Researcher: The target is bacterial translation initiation factor IF-3: MQVGGAIGIRKSRTPVRQEETTRVNDQIRASEVRVIDSDGEQVGVLSLQSALEKAQTDGLDLVEVSPKARPPVCRLMDFGKYKYQQSKRTHAAKQNQKITHLKEVKFKPKIEEHDYQFKLRNALRFLDDGDKVKIKVVFYGRMMAHKDMGRTLLNKFLEEVGERSVVEQPIMDEGRNMFMILAPPRKQK
The starting design is a 65-residue minibinder: QDEDEYEAIMDEAFDLLEELEKRIPDSPEFQRLYDEVDDAWEDDVSTEELNRLRQKVIDLFAKSQ

Folding the sequences together gives this model.
Amino acid sequence: MQVGGAIGIRKSRTPVRQEETTRVNDQIRASEVRVIDSDGEQVGVLSLQSALEKAQTDGLDLVEVSPKARPPVCRLMDFGKYKYQQSKRTHAAKQNQKITHLKEVKFKPKIEEHDYQFKLRNALRFLDDGDKVKIKVVFYGRMMAHKDMGRTLLNKFLEEVGERSVVEQPIMDEGRNMFMILAPPRKQK
Amino acid sequence: QDEDEYEAIMDEAFDLLEELEKRIPDSPEFQRLYDEVDDAWEDDVSTEELNRLRQKVIDLFAKSQ
């Protein structure tokens, strides 16, 4: 509500940031705008208020697509749908980029069963996605004298993951941390 | 609760407690505070409560200098 209608941020010199600063509805500052309707037909040059009223009447948003034009060019569109399509396109491009990530799942030595099962499910999901998972037990205070509990936990975890992983880094004790790294199986199909 | 923020607080608190242990291991104030932080970690207290305890550790550390 306050600056809640201010979706855009200040223009950036990067192309991605430039597109993220698109002004919509109340964010548009020009007194007059050239309006293009949802069909791509030019409505004409309207006052900002008239353009906003037309957008409201049509159930659409007024989106400033050419801010450097004089007067700025605005288009009537469903901005929510536009943002969804932009997000979907960006998400698809990211998925086409095959990168193996290293995810981290952290445990206390004395973890309750519910939390253990939640973290196990997360690790399996990461492995299914093709990512490596660092399984880390963190020790503080008096638990530092009980590293055997962490080793027992990691061995239980490894047993329950089973054939859904391969061990890339065996259990290693590193101060406050005891960890192993699991990778997806070599032949996933 | 944000696990990364929570663990950052825990790391700092226990780093300072470990330094305090070298300086004043037999201090009742140190021993009591150590137990308090250790118990707080075990009990999964709120980040706000943990920050309060971290400040106590910082204050004790400053006083021990």
Where do they meet?

Modeller: At a basic stretch of the target, including K106, K108, K119, R142 and R176, around an exposed Y140. The binder's first two helices offer acidic side chains to those charges, while its M10, D11, F14 and W41 gather around Y140. All structures and outcomes here are computed, not measured.

Researcher: Take the starting design as the reference, our best so far. With W to I at binder position 41, is predicted binding tighter or looser?

Modeller: Looser. W41, in helix 2, lies against the target's K108, P109, Y140 and M143 and makes a backbone hydrogen bond with K108. The candidate has no reliable pose, perhaps because a small, branched side chain covers that surface poorly.

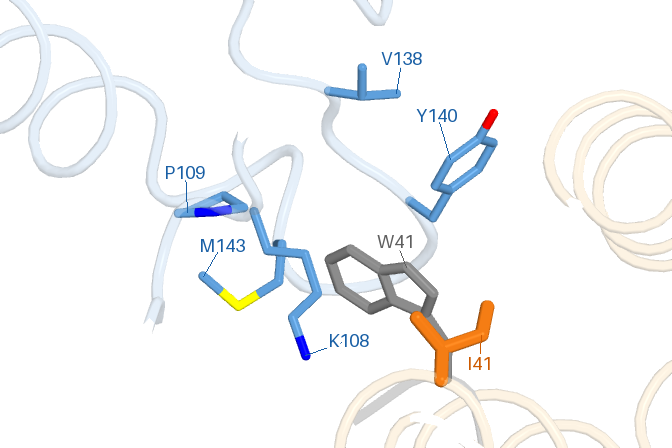
W to I at position 41 near K108, P109, Y140 and M143, with the old side chain gray, the new one orange and target residues blue. Here and below, any dashes link polar atoms that lie close in one sampled model; the description keeps to bonds found in a majority of the models.

Researcher: Is D to Y at position 11 expected to increase affinity?

Modeller: No, a decrease is expected. D11, in helix 1, touches and hydrogen-bonds to the target's Y140. With tyrosine there is no dependable placement; the ring may crowd a spot suited to a small acid.

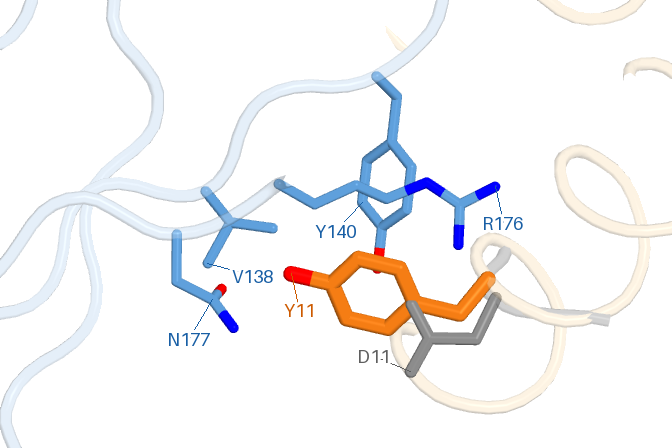
D to Y at position 11, laid onto the reference pose near Y140 and R176.

Researcher: Should D to W at position 4, F to L at 14 and D to E at 38 together bind worse?

Modeller: Yes, the prediction is worse. In the reference, D4 pairs with the target's K106, F14 covers Y140 and G141, and D38 pairs with R142. The candidate loses a charge, loses a ring and lengthens an acid. Its pose is uncertain, and no single replacement can be blamed.

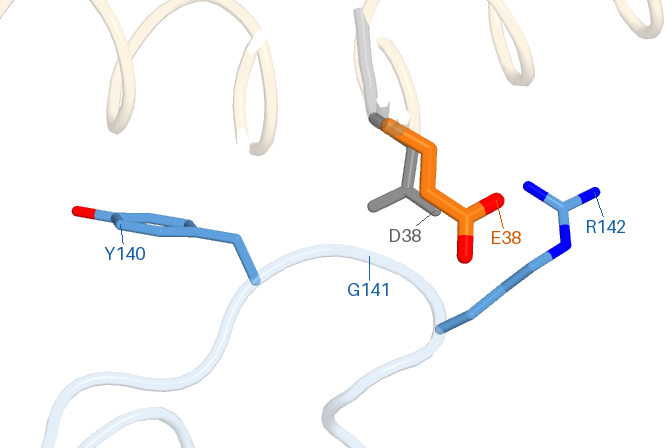
D to E at position 38, laid onto the reference pose near Y140, G141 and R142.

Researcher: Does M to L at position 10 make a weaker or stronger predicted partner?

Modeller: Stronger, it appears. Both side chains rest against the target's Y140 from helix 1, so the contacts don't explain the gain. Leucine is less flexible and may cost less to hold against the ring. This candidate becomes the reference.

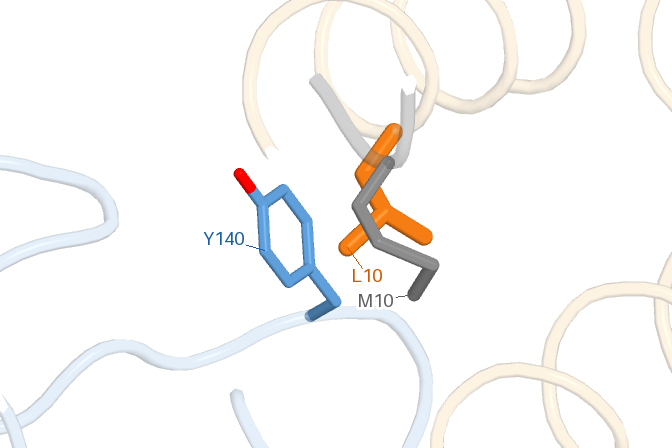
M to L at position 10, beside Y140.

Researcher: Is D to E at position 35 modelled as tighter or looser?

Modeller: Looser. D35, in helix 2, forms a salt bridge with the target's R142. Glutamate keeps the charge, yet the candidate finds no convincing pose, which suggests that side-chain length matters too.

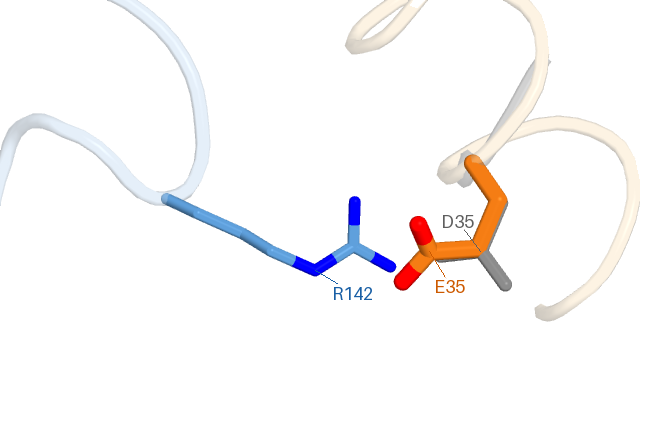
D to E at position 35, laid onto the reference pose beside R142.

Researcher: Would you expect higher affinity from E to D at position 7, D to W at 11 and D to W at 35?

Modeller: No, a large decrease is expected. In the reference, E7 pairs with the target's K106, D11 with R176 while also holding Y140, and D35 with R142. No trustworthy pose remains. Shortening one acid and swapping the others for bulky rings plausibly disrupts this pairing, though their shares are unknown.

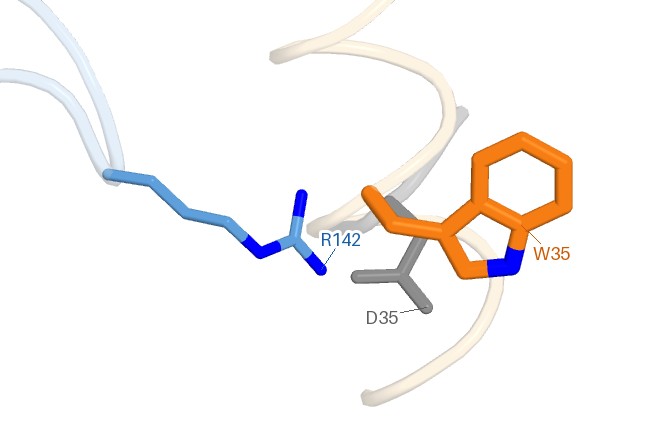
D to W at position 35, laid onto the reference pose beside R142.

Researcher: In deciding what to keep, should we expect W to F at position 41 to bind worse?

Modeller: Yes, far worse in the prediction. Here W41 spans the target's K108, P109, F139, Y140 and M143. Phenylalanine is still aromatic, but the candidate cannot be placed reliably. In this sequence, the smaller ring seems insufficient.

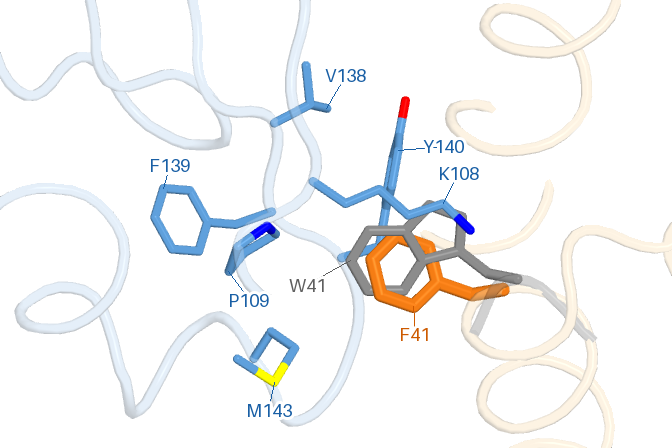
W to F at position 41, laid onto the reference pose near K108, P109, F139, Y140 and M143.

Researcher: Is the candidate with E to K at position 42 predicted to be weaker or stronger?

Modeller: Much weaker. E42, in helix 2, forms a salt bridge with the target's K110. Lysine brings a positive charge to an already positive loop, and repulsion is a likely reason why no clear pose emerges.

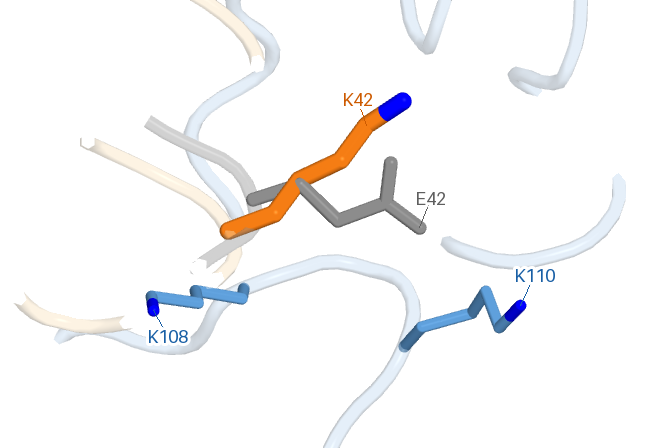
E to K at position 42, near K108 and K110.

Researcher: What about E to Y at position 7, E to W at 18 and W to E at 41: tighter or looser?

Modeller: Far looser, as modelled. The replacements remove the acids that pair with the target's K106 and R176, and put a charge where W41 covers a largely nonpolar patch. The pose is unresolved, and any of them could contribute.

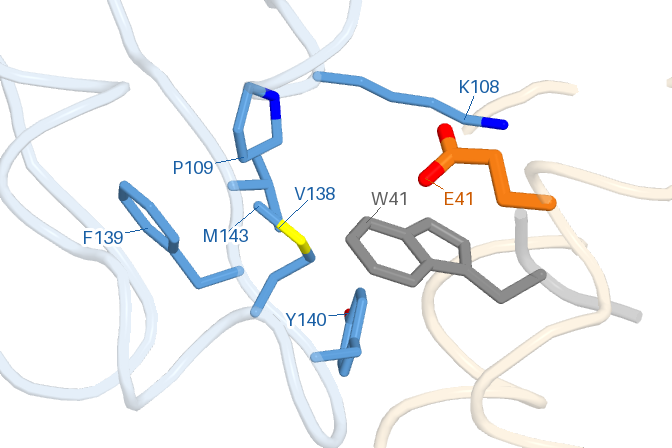
W to E at position 41, laid onto the reference pose near K108, Y140 and M143.

Researcher: Are Y to E at position 6, E to D at 18 and W to F at 41 expected to increase affinity?

Modeller: Yes, a large increase is expected. Position 6, in helix 1, has no lasting target contact before or after, and D18 keeps the salt bridge to the target's R176. F41 retains K108 and Y140 but gives up P109, F139 and M143. Elsewhere, binder E3 gains a salt bridge with K119 and E42 with R142, while D4 comes near the like-charged E104.

Since F41 alone fares badly, its effect evidently depends on the accompanying replacements. Extra negative charge may suit this basic site, but the credit belongs to the set, which carries forward in the new reference.

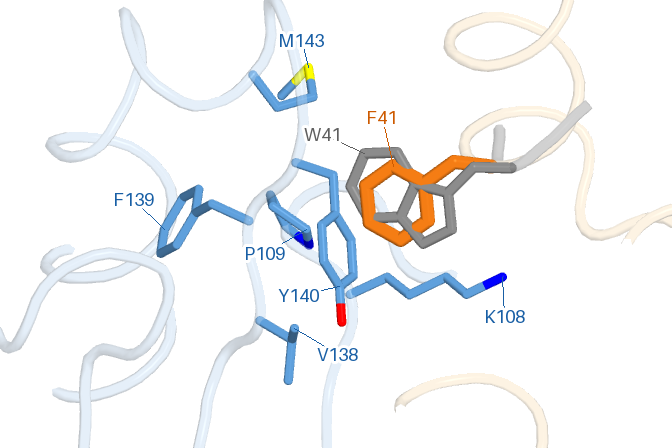
W to F at position 41, near K108, P109, F139, Y140 and M143.

Researcher: Should T to N at position 47 bind worse than that reference?

Modeller: No, it is predicted to bind better. Neither residue holds any steady target contact from this position in helix 3. However, binder E6 gains a salt bridge with the target's K108, and E42 with K110. The effect is presumably indirect, perhaps a small shift in the helices. N47 joins the reference.

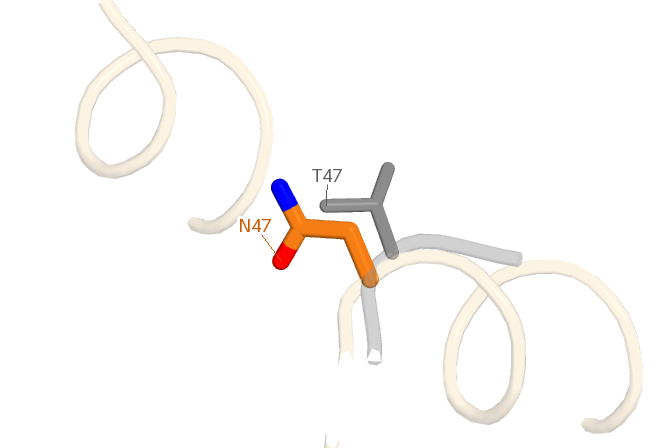
T to N at position 47, with no target residue close enough to draw.

Researcher: Does D to H at position 43 give a weaker or stronger partner?

Modeller: Weaker, the prediction suggests. Position 43, in helix 2, has no persistent target contact with either side chain. Yet binder F41 loses the target's F139 and M143, which it reaches in the current reference, and E42 also loses M143. D43 may help position its neighbours.

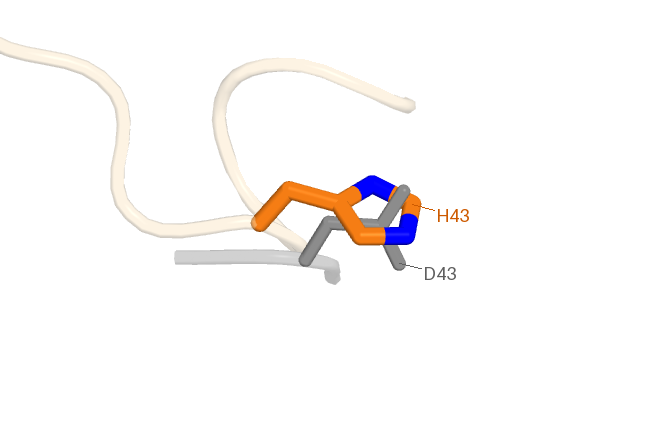
D to H at position 43, with no target residue close enough to draw.

Researcher: Is predicted binding tighter or looser with E to Q at position 3?

Modeller: Looser. Glutamine keeps the backbone hydrogen bond with the target's K106 and also leans against that residue, but loses the salt bridge to K119. Binder E7 is no longer close to the like-charged E104, apparently too little compensation. The similar shapes point to charge as what matters at this end of helix 1.

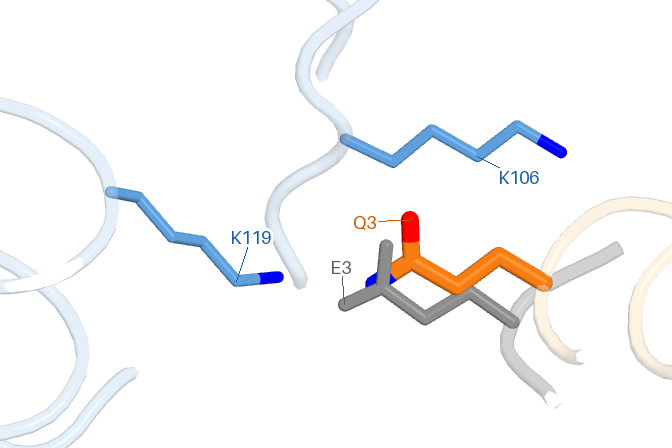
E to Q at position 3, near K106 and K119.

Researcher: Is D to W at position 38 expected to raise affinity?

Modeller: No, a steep drop is expected. D38 lies against the target's R142, pairs with its charge and hydrogen-bonds to its backbone. The candidate adopts a different pose, with W38 against K108, P109 and Y140. That nonpolar contact seems a poor exchange for the hold on R142.

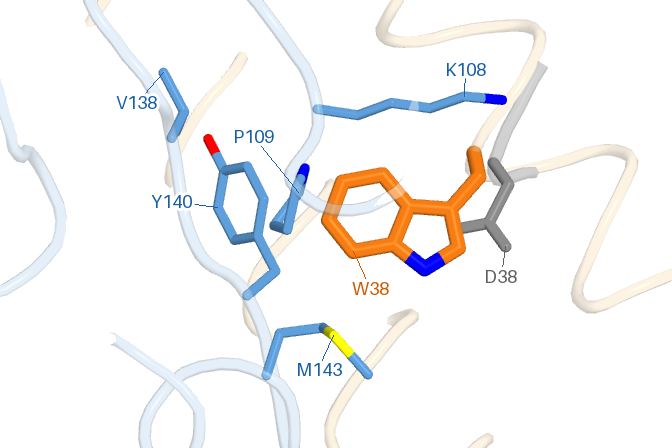
D to W at position 38, with the old binder laid onto the new pose near K108, P109 and Y140.

Researcher: Should we expect E to I at position 42 to bind worse?

Modeller: No, the prediction is about the same, so the reference stays. E42 pairs with the target's K110 and R142 and touches M143, whereas I42 simply rests against R142. Those salt bridges appear dispensable here, so the earlier trouble with lysine may reflect its added positive charge.

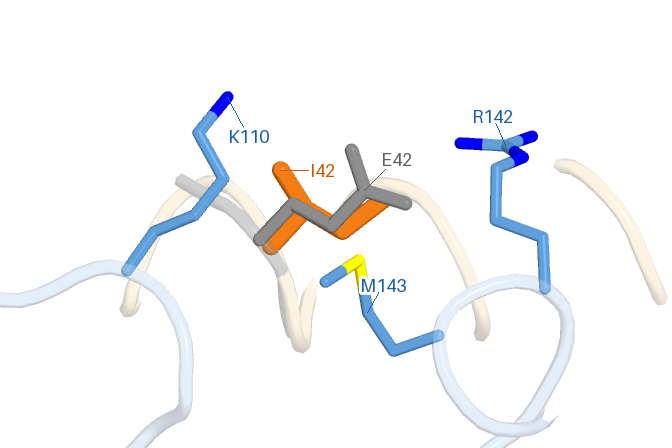
E to I at position 42, near K110, R142 and M143.

Researcher: Weaker or stronger with E to Y at position 6, D to E at 18 and F to E at 41?

Modeller: Far weaker in the model. In the reference, E6 pairs with the target's K108, D18 pairs with R176, and F41 covers K108, F139, Y140 and M143. The candidate has no credible pose. An acid on that nonpolar patch is a plausible cause, but the other replacements cannot be excluded.

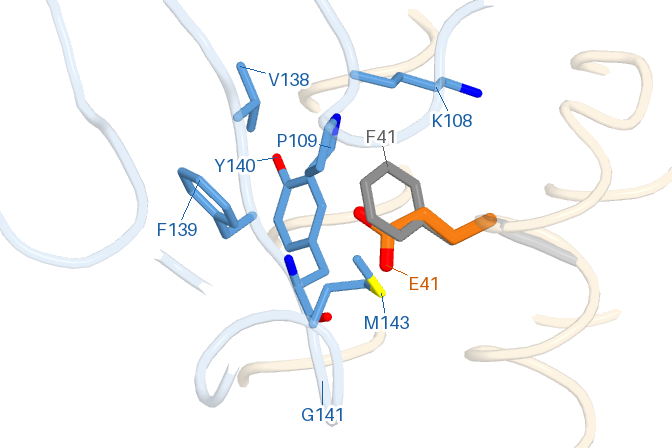
F to E at position 41, laid onto the reference pose near K108, F139, Y140 and M143.

Researcher: Are E to L at position 7, F to R at 14 and D to Y at 38 predicted to tighten or loosen binding?

Modeller: To loosen it greatly. E7 pairs with the target's K106 and K136 and makes a backbone hydrogen bond with Y140, F14 covers Y140 and G141, and D38 holds R142. No reliable pose survives. Losing acids and adding an arginine probably suits this basic surface badly, though the effects cannot be separated.

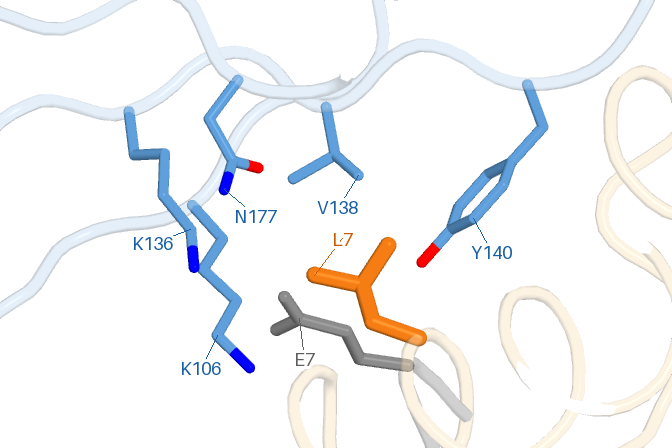
E to L at position 7, laid onto the reference pose near K106, K136 and Y140.

Researcher: Which design comes out best overall?

Modeller: The one carrying E6, L10, D18, F41 and N47. It has a confident predicted interface and is computed to bind far better than the start: QDEDEEEAILDEAFDLLDELEKRIPDSPEFQRLYDEVDDAFEDDVSNEELNRLRQKVIDLFAKSQ

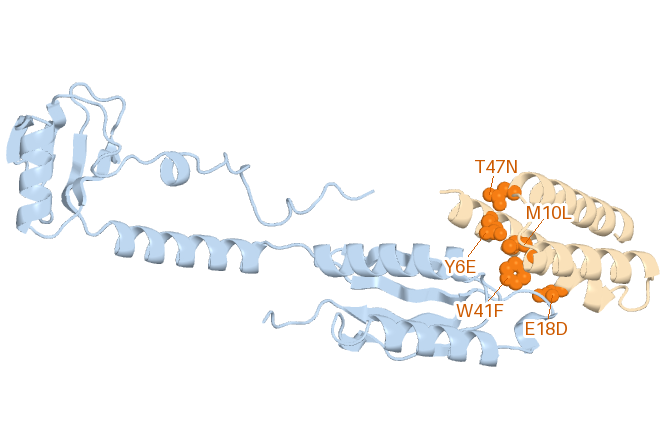
The final complex, with the target pale blue, the binder pale orange and side chains that differ from the start as orange spheres.

Researcher: What does this target want from a binder?

Modeller: The predictions favor nonpolar cover around the target's Y140, surrounded by acids. Binder L10, F14 and an aromatic residue at 41 supply the cover, with phenylalanine at 41 favored only after the accompanying replacements at 6 and 18. A small acid at 11 engages both Y140 and R176.

Among the other binder acids, E3 meets the target's K119, D4 and E7 meet K106, E6 and D44 meet K108, D15 and D18 meet R176, and D35, D38 and D39 meet R142. Single replacements support keeping E3, D11, D35 and D38; the case for the rest is less direct. Away from the contacts, N47 and D43 are preferred.

The predictions disfavor bulky rings at 11 or 38, a longer acid at 35, isoleucine at 41 and, less certainly, an acid there. Position 42 tolerates isoleucine, but a positive charge there is best avoided.